Scientist: What surface does this minibinder cover? The target is an Acinetobacter protein containing a lysozyme inhibitor LprI N-terminal domain.

Target sequence: MISAQAAAIAQQGYSETYTRCINHAYGQTEVLQKCVDQELKQHKKRLKKSYRDYYKVSGQHQANVIQQYELWERRVQSQCYTAMDNQFGRLQQSRCILAQVIEQANYYGTRYIP

Starting binder sequence: QEFESVSEEEREEALQQVRFIFSLYKENKVDPRYSEEERIRLMAKNFKKELPPEIAEALSDELEEILRELMNQ

Structure prediction before any mutation:
Amino acid sequence: MISAQAAAIAQQGYSETYTRCINHAYGQTEVLQKCVDQELKQHKKRLKKSYRDYYKVSGQHQANVIQQYELWERRVQSQCYTAMDNQFGRLQQSRCILAQVIEQANYYGTRYIP
Amino acid sequence: QEFESVSEEEREEALQQVRFIFSLYKENKVDPRYSEEERIRLMAKNFKKELPPEIAEALSDELEEILRELMNQ
């Protein structure tokens, strides 16, 4: 019973702070952008740590870990960055990046390498 | 006639923006300070301010109903 909650903490989604921030914005794009940016900052820290921890235990696969991270970065660039030059486009880009960062941090945080 | 001054492409792009913003709310569902109708009206008010005026006018009659339909999914 305790182990299920510990596993859920290791696989993180959007925080309660982010969720509350979004729900109080009511479509105000500047407020939504702030909610996303704050959450992204936290999950970028988590990704950095989870990537480093994963890299440290990869042994002779460390070169592959670096290559996969670089491929992930290119995928984020192609999927999330657009030519749209307005507030909705910036919000969409930031939210796309946030989803990708959360997913990747979870990937490193839950992957087991023997 | 004035309604026709906004192209269908412009209208659909605005609706995609509405759907995108609403998708953020579906991740957390509830603000206990407001009724469902109050939330719909507040979101519609803010969307009208965020959109170009001609698009906001073109959507004005249907925006609350679109939000209500999305909320019931």
């Amino acid at each position: 019973m305790i182990s299920a909650q510990a596993a859920a903490i290791a696989q993180q989604g959007y925080s309660e702070t982010y969720t509350r921030c979004i729900n109080h914005a009511y479509g105000q794009t500047e407020v939504l952008q702030k909610c996303v940016d704050q959450e992204l900052k936290q999950h970028k820290k988590r990704l950095k740590k989870s990537y480093r921890d994963y890299y440290k235990v990869s042994g002779q696969h460390q070169a592959n870990v670096i290559q996969q991270y670089e491929l992930w970065e290119r995928r984020v660039q192609s999927q999330c960055y657009t030519a749209m030059d307005n507030q909705f486009g910036r919000l969409q880009q930031s939210r796309c990046i946030l989803a990708q960062v959360i997913e990747q941090a979870n990937y490193y945080g839950t992957r087991y390498i023997p | 006639q004035e309604f026709e001054s906004v192209s269908e492409e412009e209208r659909e792009e605005a609706l995609q923006q509405v759907r995108f913003i609403f998708s953020l709310y579906k991740e957390n569902k509830v603000d206990p300070r407001y009724s469902e109708e109050e939330r719909i009206r507040l979101m519609a008010k803010n969307f009208k301010k965020e959109l170009p005026p001609e698009i906001a006018e073109a959507l004005s009659d249907e925006l609350e109903e679109i939000l209500r339909e999305l909320m019931n999914q």

Colleague: It covers two helical stretches of the target, around I22 and L32 and from Q87 to R95, along with the loop carrying Y26, G27 and Q28. Nothing here is measured in a lab: the structures are computed, and each outcome reflects how a prediction rates the interface.

Scientist: The first trial is F47L, in the binder's second helix, where the phenylalanine only grazes target G27. What happens?

Colleague: Predicted binding is much stronger. L47 packs against G27. Glycine has no side chain, so a leucine may fit against its exposed backbone better than a rigid ring does. This becomes the working design.

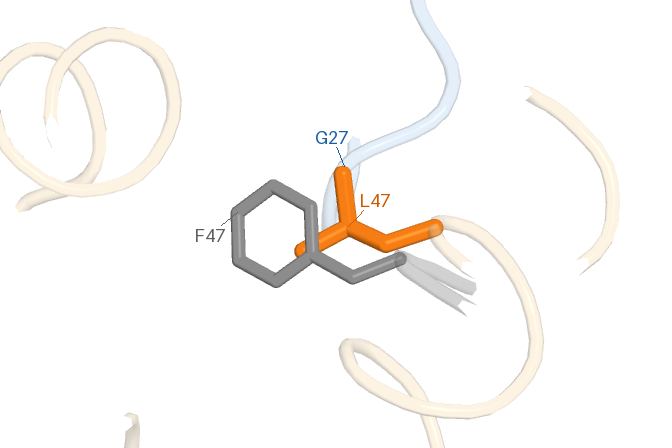
Close-up of F47L near target G27, with the old side chain gray, the new one orange and target residues blue. In every panel, a dashed line is a polar contact in that particular model; the description keeps to bonds found in a majority of the models.

Scientist: What about Q17N, in the first helix? The glutamine rests against target M84 and F88.

Colleague: That is expected to be a stronger binder, so the edit stays. N17 gives up M84, keeps F88 and hydrogen-bonds to target Q92. The shorter side chain probably positions its amide better for that partner.

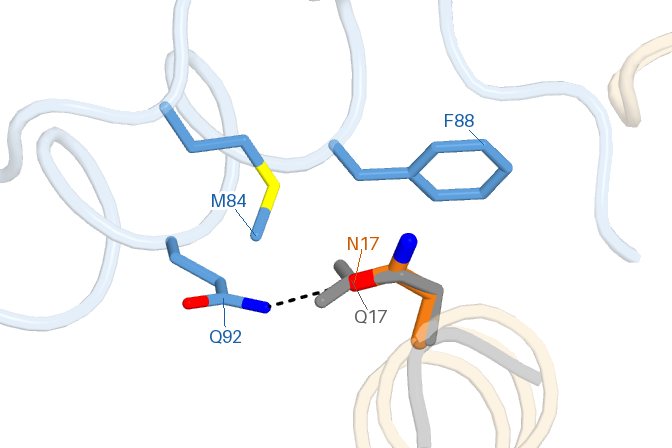
Close-up of Q17N with target M84, F88 and Q92.

Scientist: And I21V, one turn along, where isoleucine lies against target L32 and F88?

Colleague: Predicted binding is about the same. Valine reaches both residues, suggesting the extra carbon is dispensable, though binder E13 loses touch with target M84. The working design keeps I21.

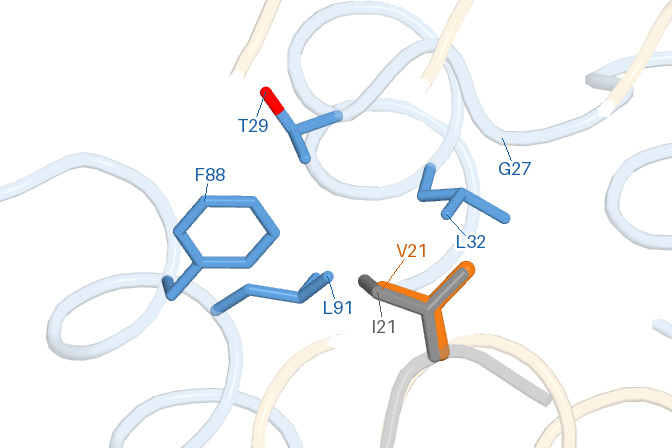
Close-up of I21V with target residues including L32 and F88.

Scientist: M43, in the second helix, packs against target Y26. How does M43Y fare?

Colleague: There is no real change in predicted binding. Tyrosine holds the Y26 contact and adds target G27, so there seems to be room for a ring but no reward for it. M43 stays.

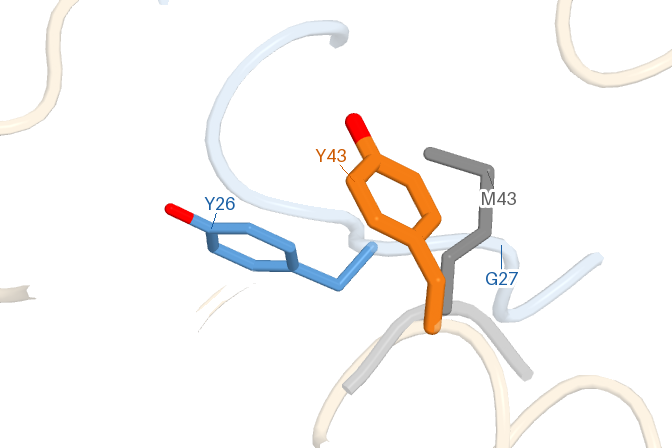
Close-up of M43Y with target Y26 and G27.

Scientist: D31, in the binder's loop, also touches target Y26 and hydrogen-bonds to it. What does D31N do?

Colleague: It makes predicted binding much weaker. N31 has no lasting target contact, and the binder's N17–Q92, Y25–I22 and E13–M84 contacts with the target disappear too. Asparagine is nearly the same size, so the charged carboxylate may be what steadies this loop. The edit is dropped.

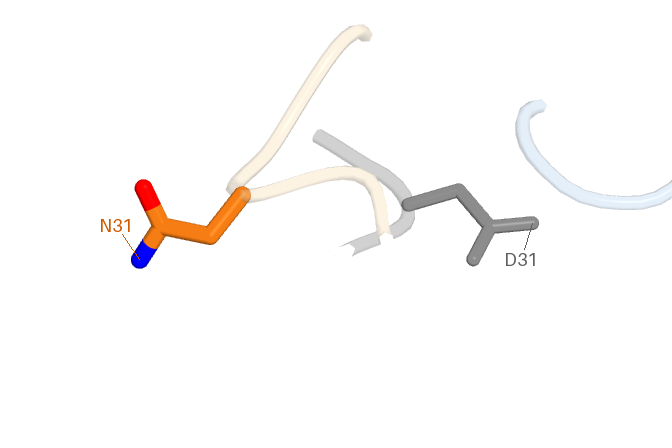
Close-up of D31N, with the old binder overlaid on the new pose.

Scientist: Binder Y25, in the first helix, packs on target I22 and N23 and hydrogen-bonds to the backbone of I22, Y26 and G27. What about Y25P?

Colleague: The variant is expected to be a much weaker binder, and it is set aside. The prediction cannot place it reliably on the target. Proline lacks tyrosine's ring and hydroxyl and also tends to break helices, so either could be responsible.

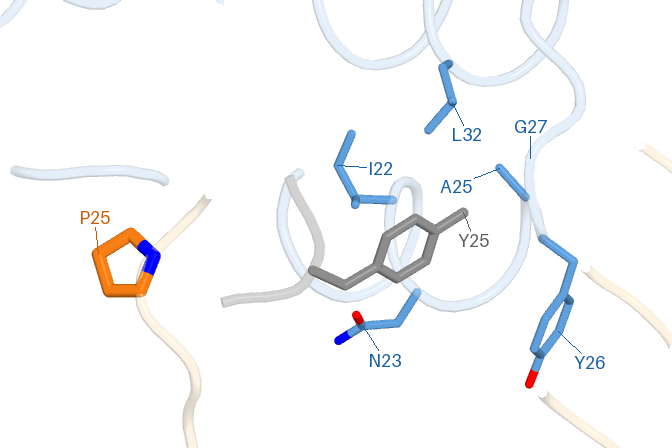
Close-up of Y25P, overlaid on the earlier design's pose, with target residues including I22, N23, Y26 and G27.

Scientist: Back at binder D31, with its hydrogen bond to target Y26, what comes of D31F?

Colleague: Much weaker predicted binding, so D31 remains. The ring finds no stable partner, and binder Y25 loses its packing on target I22 and its bonds to the Y26 and G27 backbone. Both replacements remove the carboxylate, which fits the idea that it organizes this region.

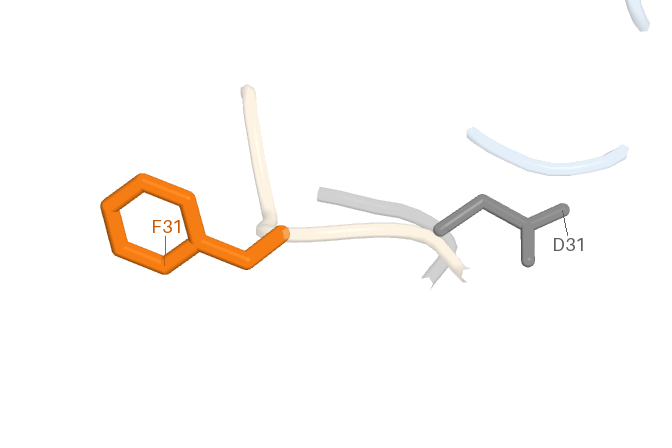
Close-up of D31F, with the old binder overlaid on the new pose.

Scientist: And M43E, replacing the methionine that sits against target Y26?

Colleague: Predicted binding becomes much weaker, with no dependable bound arrangement. Methionine and tyrosine both offer Y26 a broad nonpolar surface, whereas glutamate probably pays heavily for burying its charge. It is not kept.

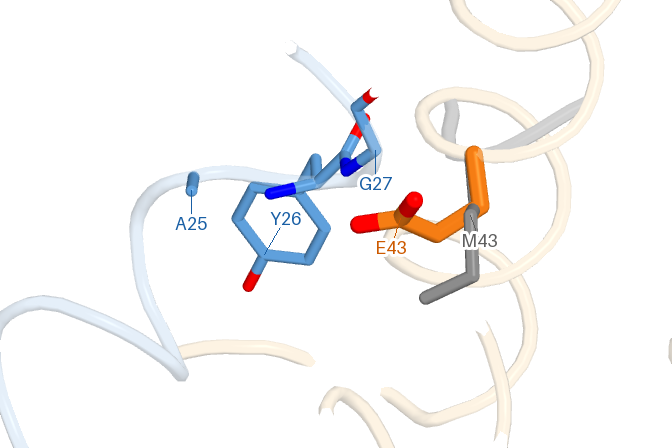
Close-up of M43E, overlaid on the earlier design's pose, with target A25, Y26 and G27.

Scientist: L24, in the first helix, contacts target L32 and R95. How does L24D turn out?

Colleague: This is expected to be a much weaker binder, and its placement is uncertain. Although arginine could pair with an acid, leucine likely serves to cover L32 and the nonpolar stem of R95, which a short, charged aspartate does poorly. L24 stays.

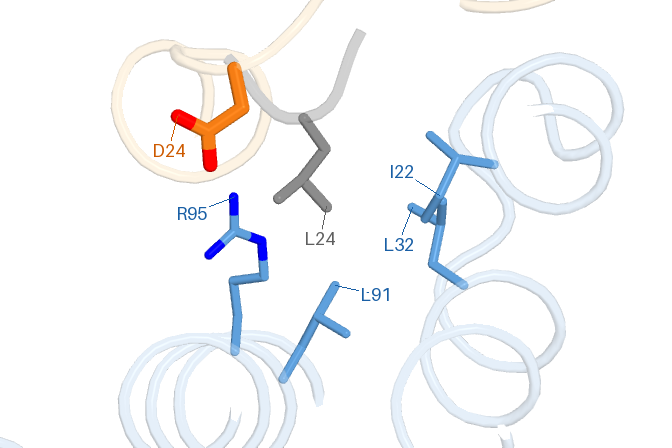
Close-up of L24D, overlaid on the earlier design's pose, with target I22, L32, L91 and R95.

Scientist: E50, in the second helix, hydrogen-bonds to target T29 and Q87 and packs against T29 and F88. What is the effect of E50M?

Colleague: Predicted binding is much weaker, so the working design retains E50. Methionine touches all three residues, and binder N46 gains a contact with target G27, but the hydrogen bonds at position 50 vanish. Packing apparently cannot replace them.

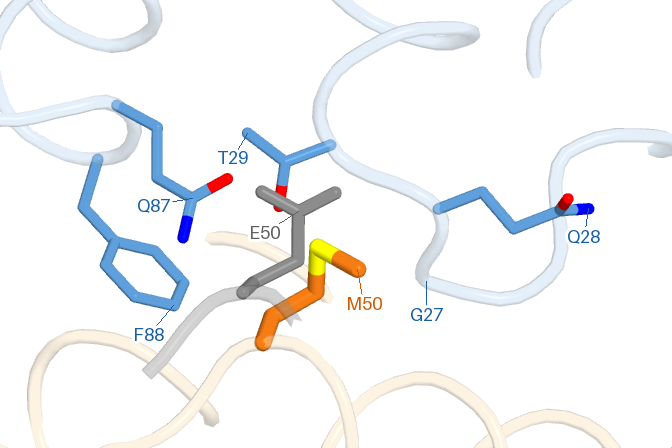
Close-up of E50M with target residues including T29, Q87 and F88.

Scientist: N28, in the binder's loop, has no consistent contact with the target. What happens with N28V?

Colleague: The result is stronger predicted binding, and the edit joins the working design. V28 nestles against target Y18, T19 and I22, probably covering a nonpolar patch that suits asparagine less. Its neighbors rearrange as well. Binder E27 gains a hydrogen bond to target Y14, and D31 trades its bond to Y26 for packing and a backbone bond with target N23. Binder E13 loses target M84.

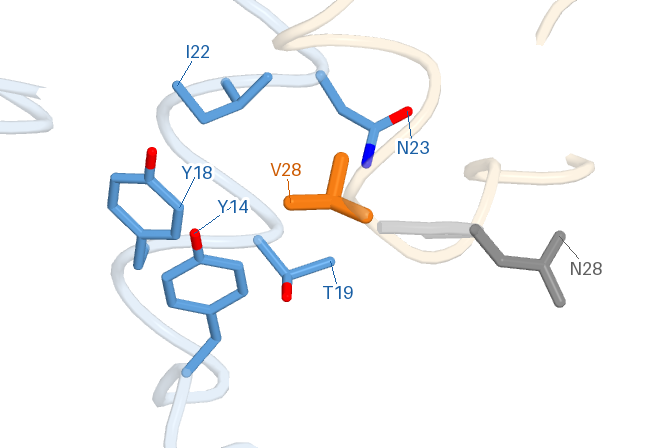
Close-up of N28V, with the old binder overlaid on the new pose, showing target residues including Y18, T19 and I22.

Scientist: Besides bonding to Y14, E27 at the end of the first helix forms a salt bridge with target R95. What about E27L?

Colleague: That variant is expected to be a much weaker binder and is discarded. Leucine instead meets target Q5, T19 and N23, with a backbone bond to N23. Binder Y25 and D31 gain contacts with target Y26, while the binder-to-target contacts V28–Y18, D31–N23 and Y34–H24 are lost. Without its charged anchor, the loop seems to shift.

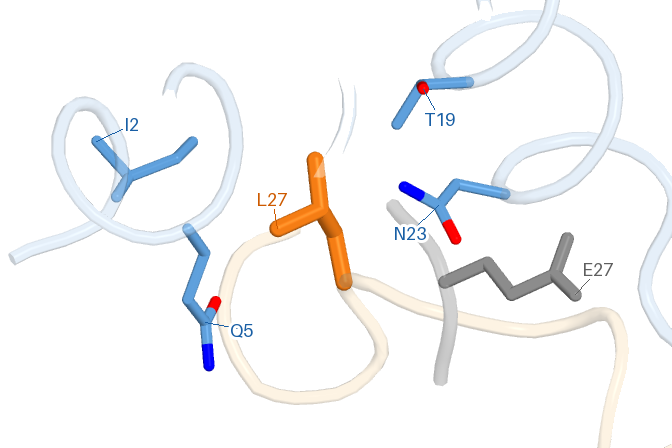
Close-up of E27L, with the old binder overlaid on the new pose, showing target I2, Q5, T19 and N23.

Scientist: How does I21V do in this working design, where I21 touches target G27, L32 and F88?

Colleague: Again, predicted binding hardly moves. Valine keeps G27 and F88 but loses L32, perhaps at little cost because binder L24 also covers it. I21 stays.

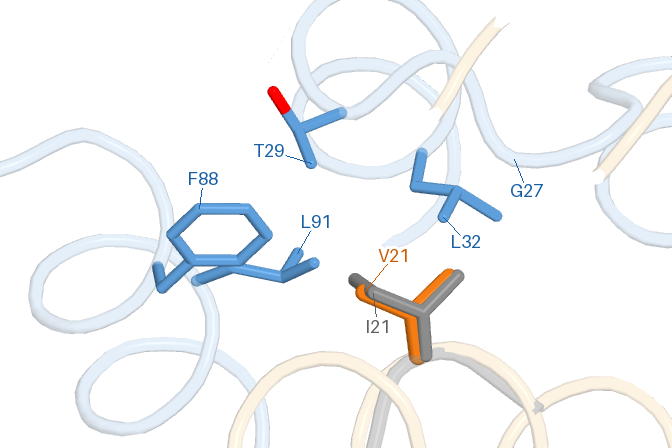
Close-up of I21V with target residues including G27, L32 and F88.

Scientist: K29, in the binder's loop, bonds through its backbone to target N23. And K29P?

Colleague: It leaves predicted binding essentially unchanged and is not adopted. The bond survives, and binder Y25 gains a contact with target Y26. Proline has no backbone NH, so the bond presumably uses the carbonyl.

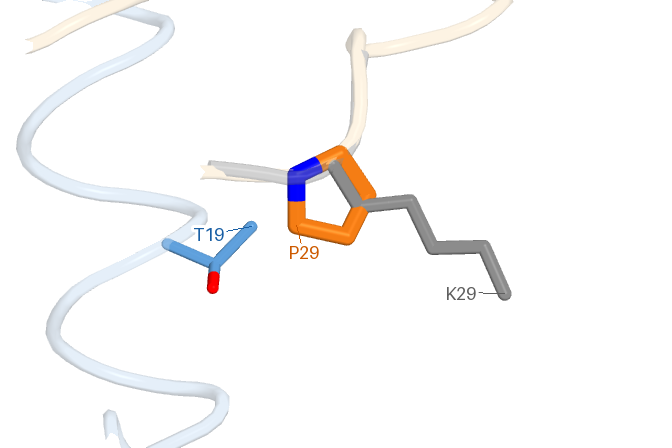
Close-up of K29P with target T19.

Scientist: R39, in the second helix, leans on target Y26. What does R39H give?

Colleague: It is expected to bind about as well, so R39 remains. Histidine keeps Y26 and adds target N23. Both side chains have flat groups that can lie against a ring, which may make them interchangeable here.

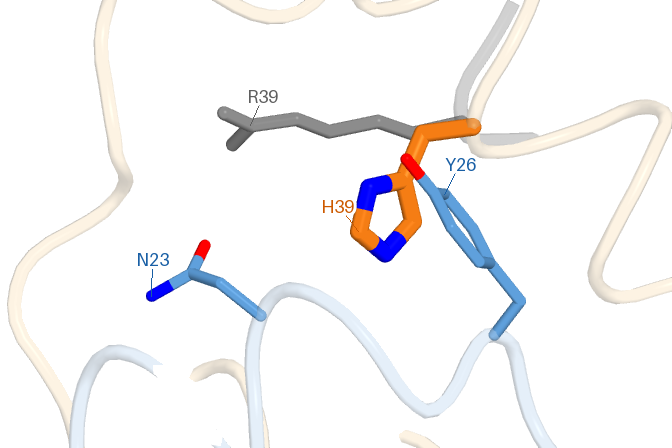
Close-up of R39H with target N23 and Y26.

Scientist: What about K29R, at the lysine whose backbone bonds to target N23?

Colleague: Predicted binding stays level, and the edit is not carried forward. Arginine preserves the bond and reaches target Q5. With lysine, proline and arginine faring alike, the backbone seems to matter more than the side chain.

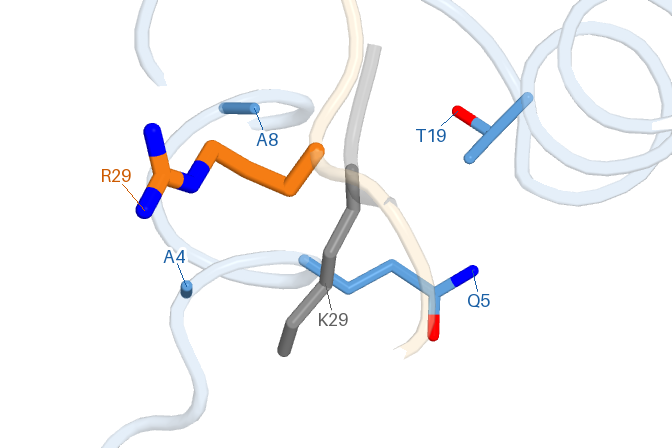
Close-up of K29R with target A4, Q5, A8 and T19.

Scientist: Which design comes out best overall?

Colleague: The one combining F47L, Q17N and N28V. Its interface is confidently modelled, and its predicted binding is much stronger than the starting design's.

Final binder sequence: QEFESVSEEEREEALQNVRFIFSLYKEVKVDPRYSEEERIRLMAKNLKKELPPEIAEALSDELEEILRELMNQ

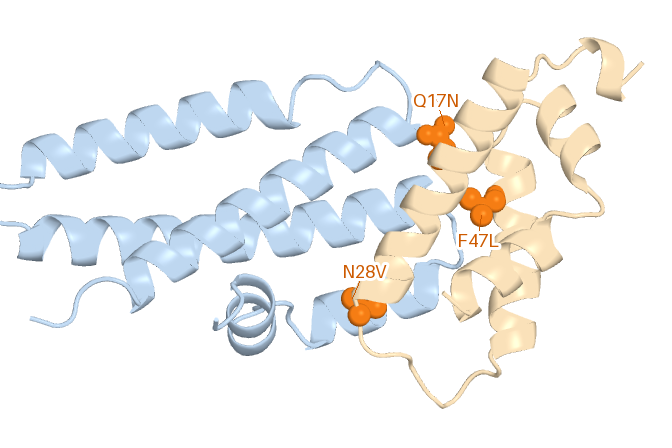
The final complex, with the target pale blue, the binder pale orange and the changed side chains as orange spheres.

Scientist: So what does this target want from a binder?

Colleague: The predictions favor nonpolar coverage held in place by specific polar anchors. Binder F20, I21, L24 and L51 cover the target patch formed by L32, F88, L91 and R95. Binder R39, L42 and M43 surround target Y26, with methionine or tyrosine suiting position 43. Leucine is favored over phenylalanine at binder position 47, and valine at 28 covers target Y18, T19 and I22.

For anchors, the predictions favor binder E27 against target Y14 and R95, E50 against target T29 and Q87, and D31 in the loop. Asparagine is preferred to glutamine at 17, although its bond to Q92 does not persist in the final model. Binder positions 21, 29 and 39 tolerate the alternatives tried. Avoid acids at 24 and 43, proline at 25, and removing the carboxylates at 27, 31 and 50.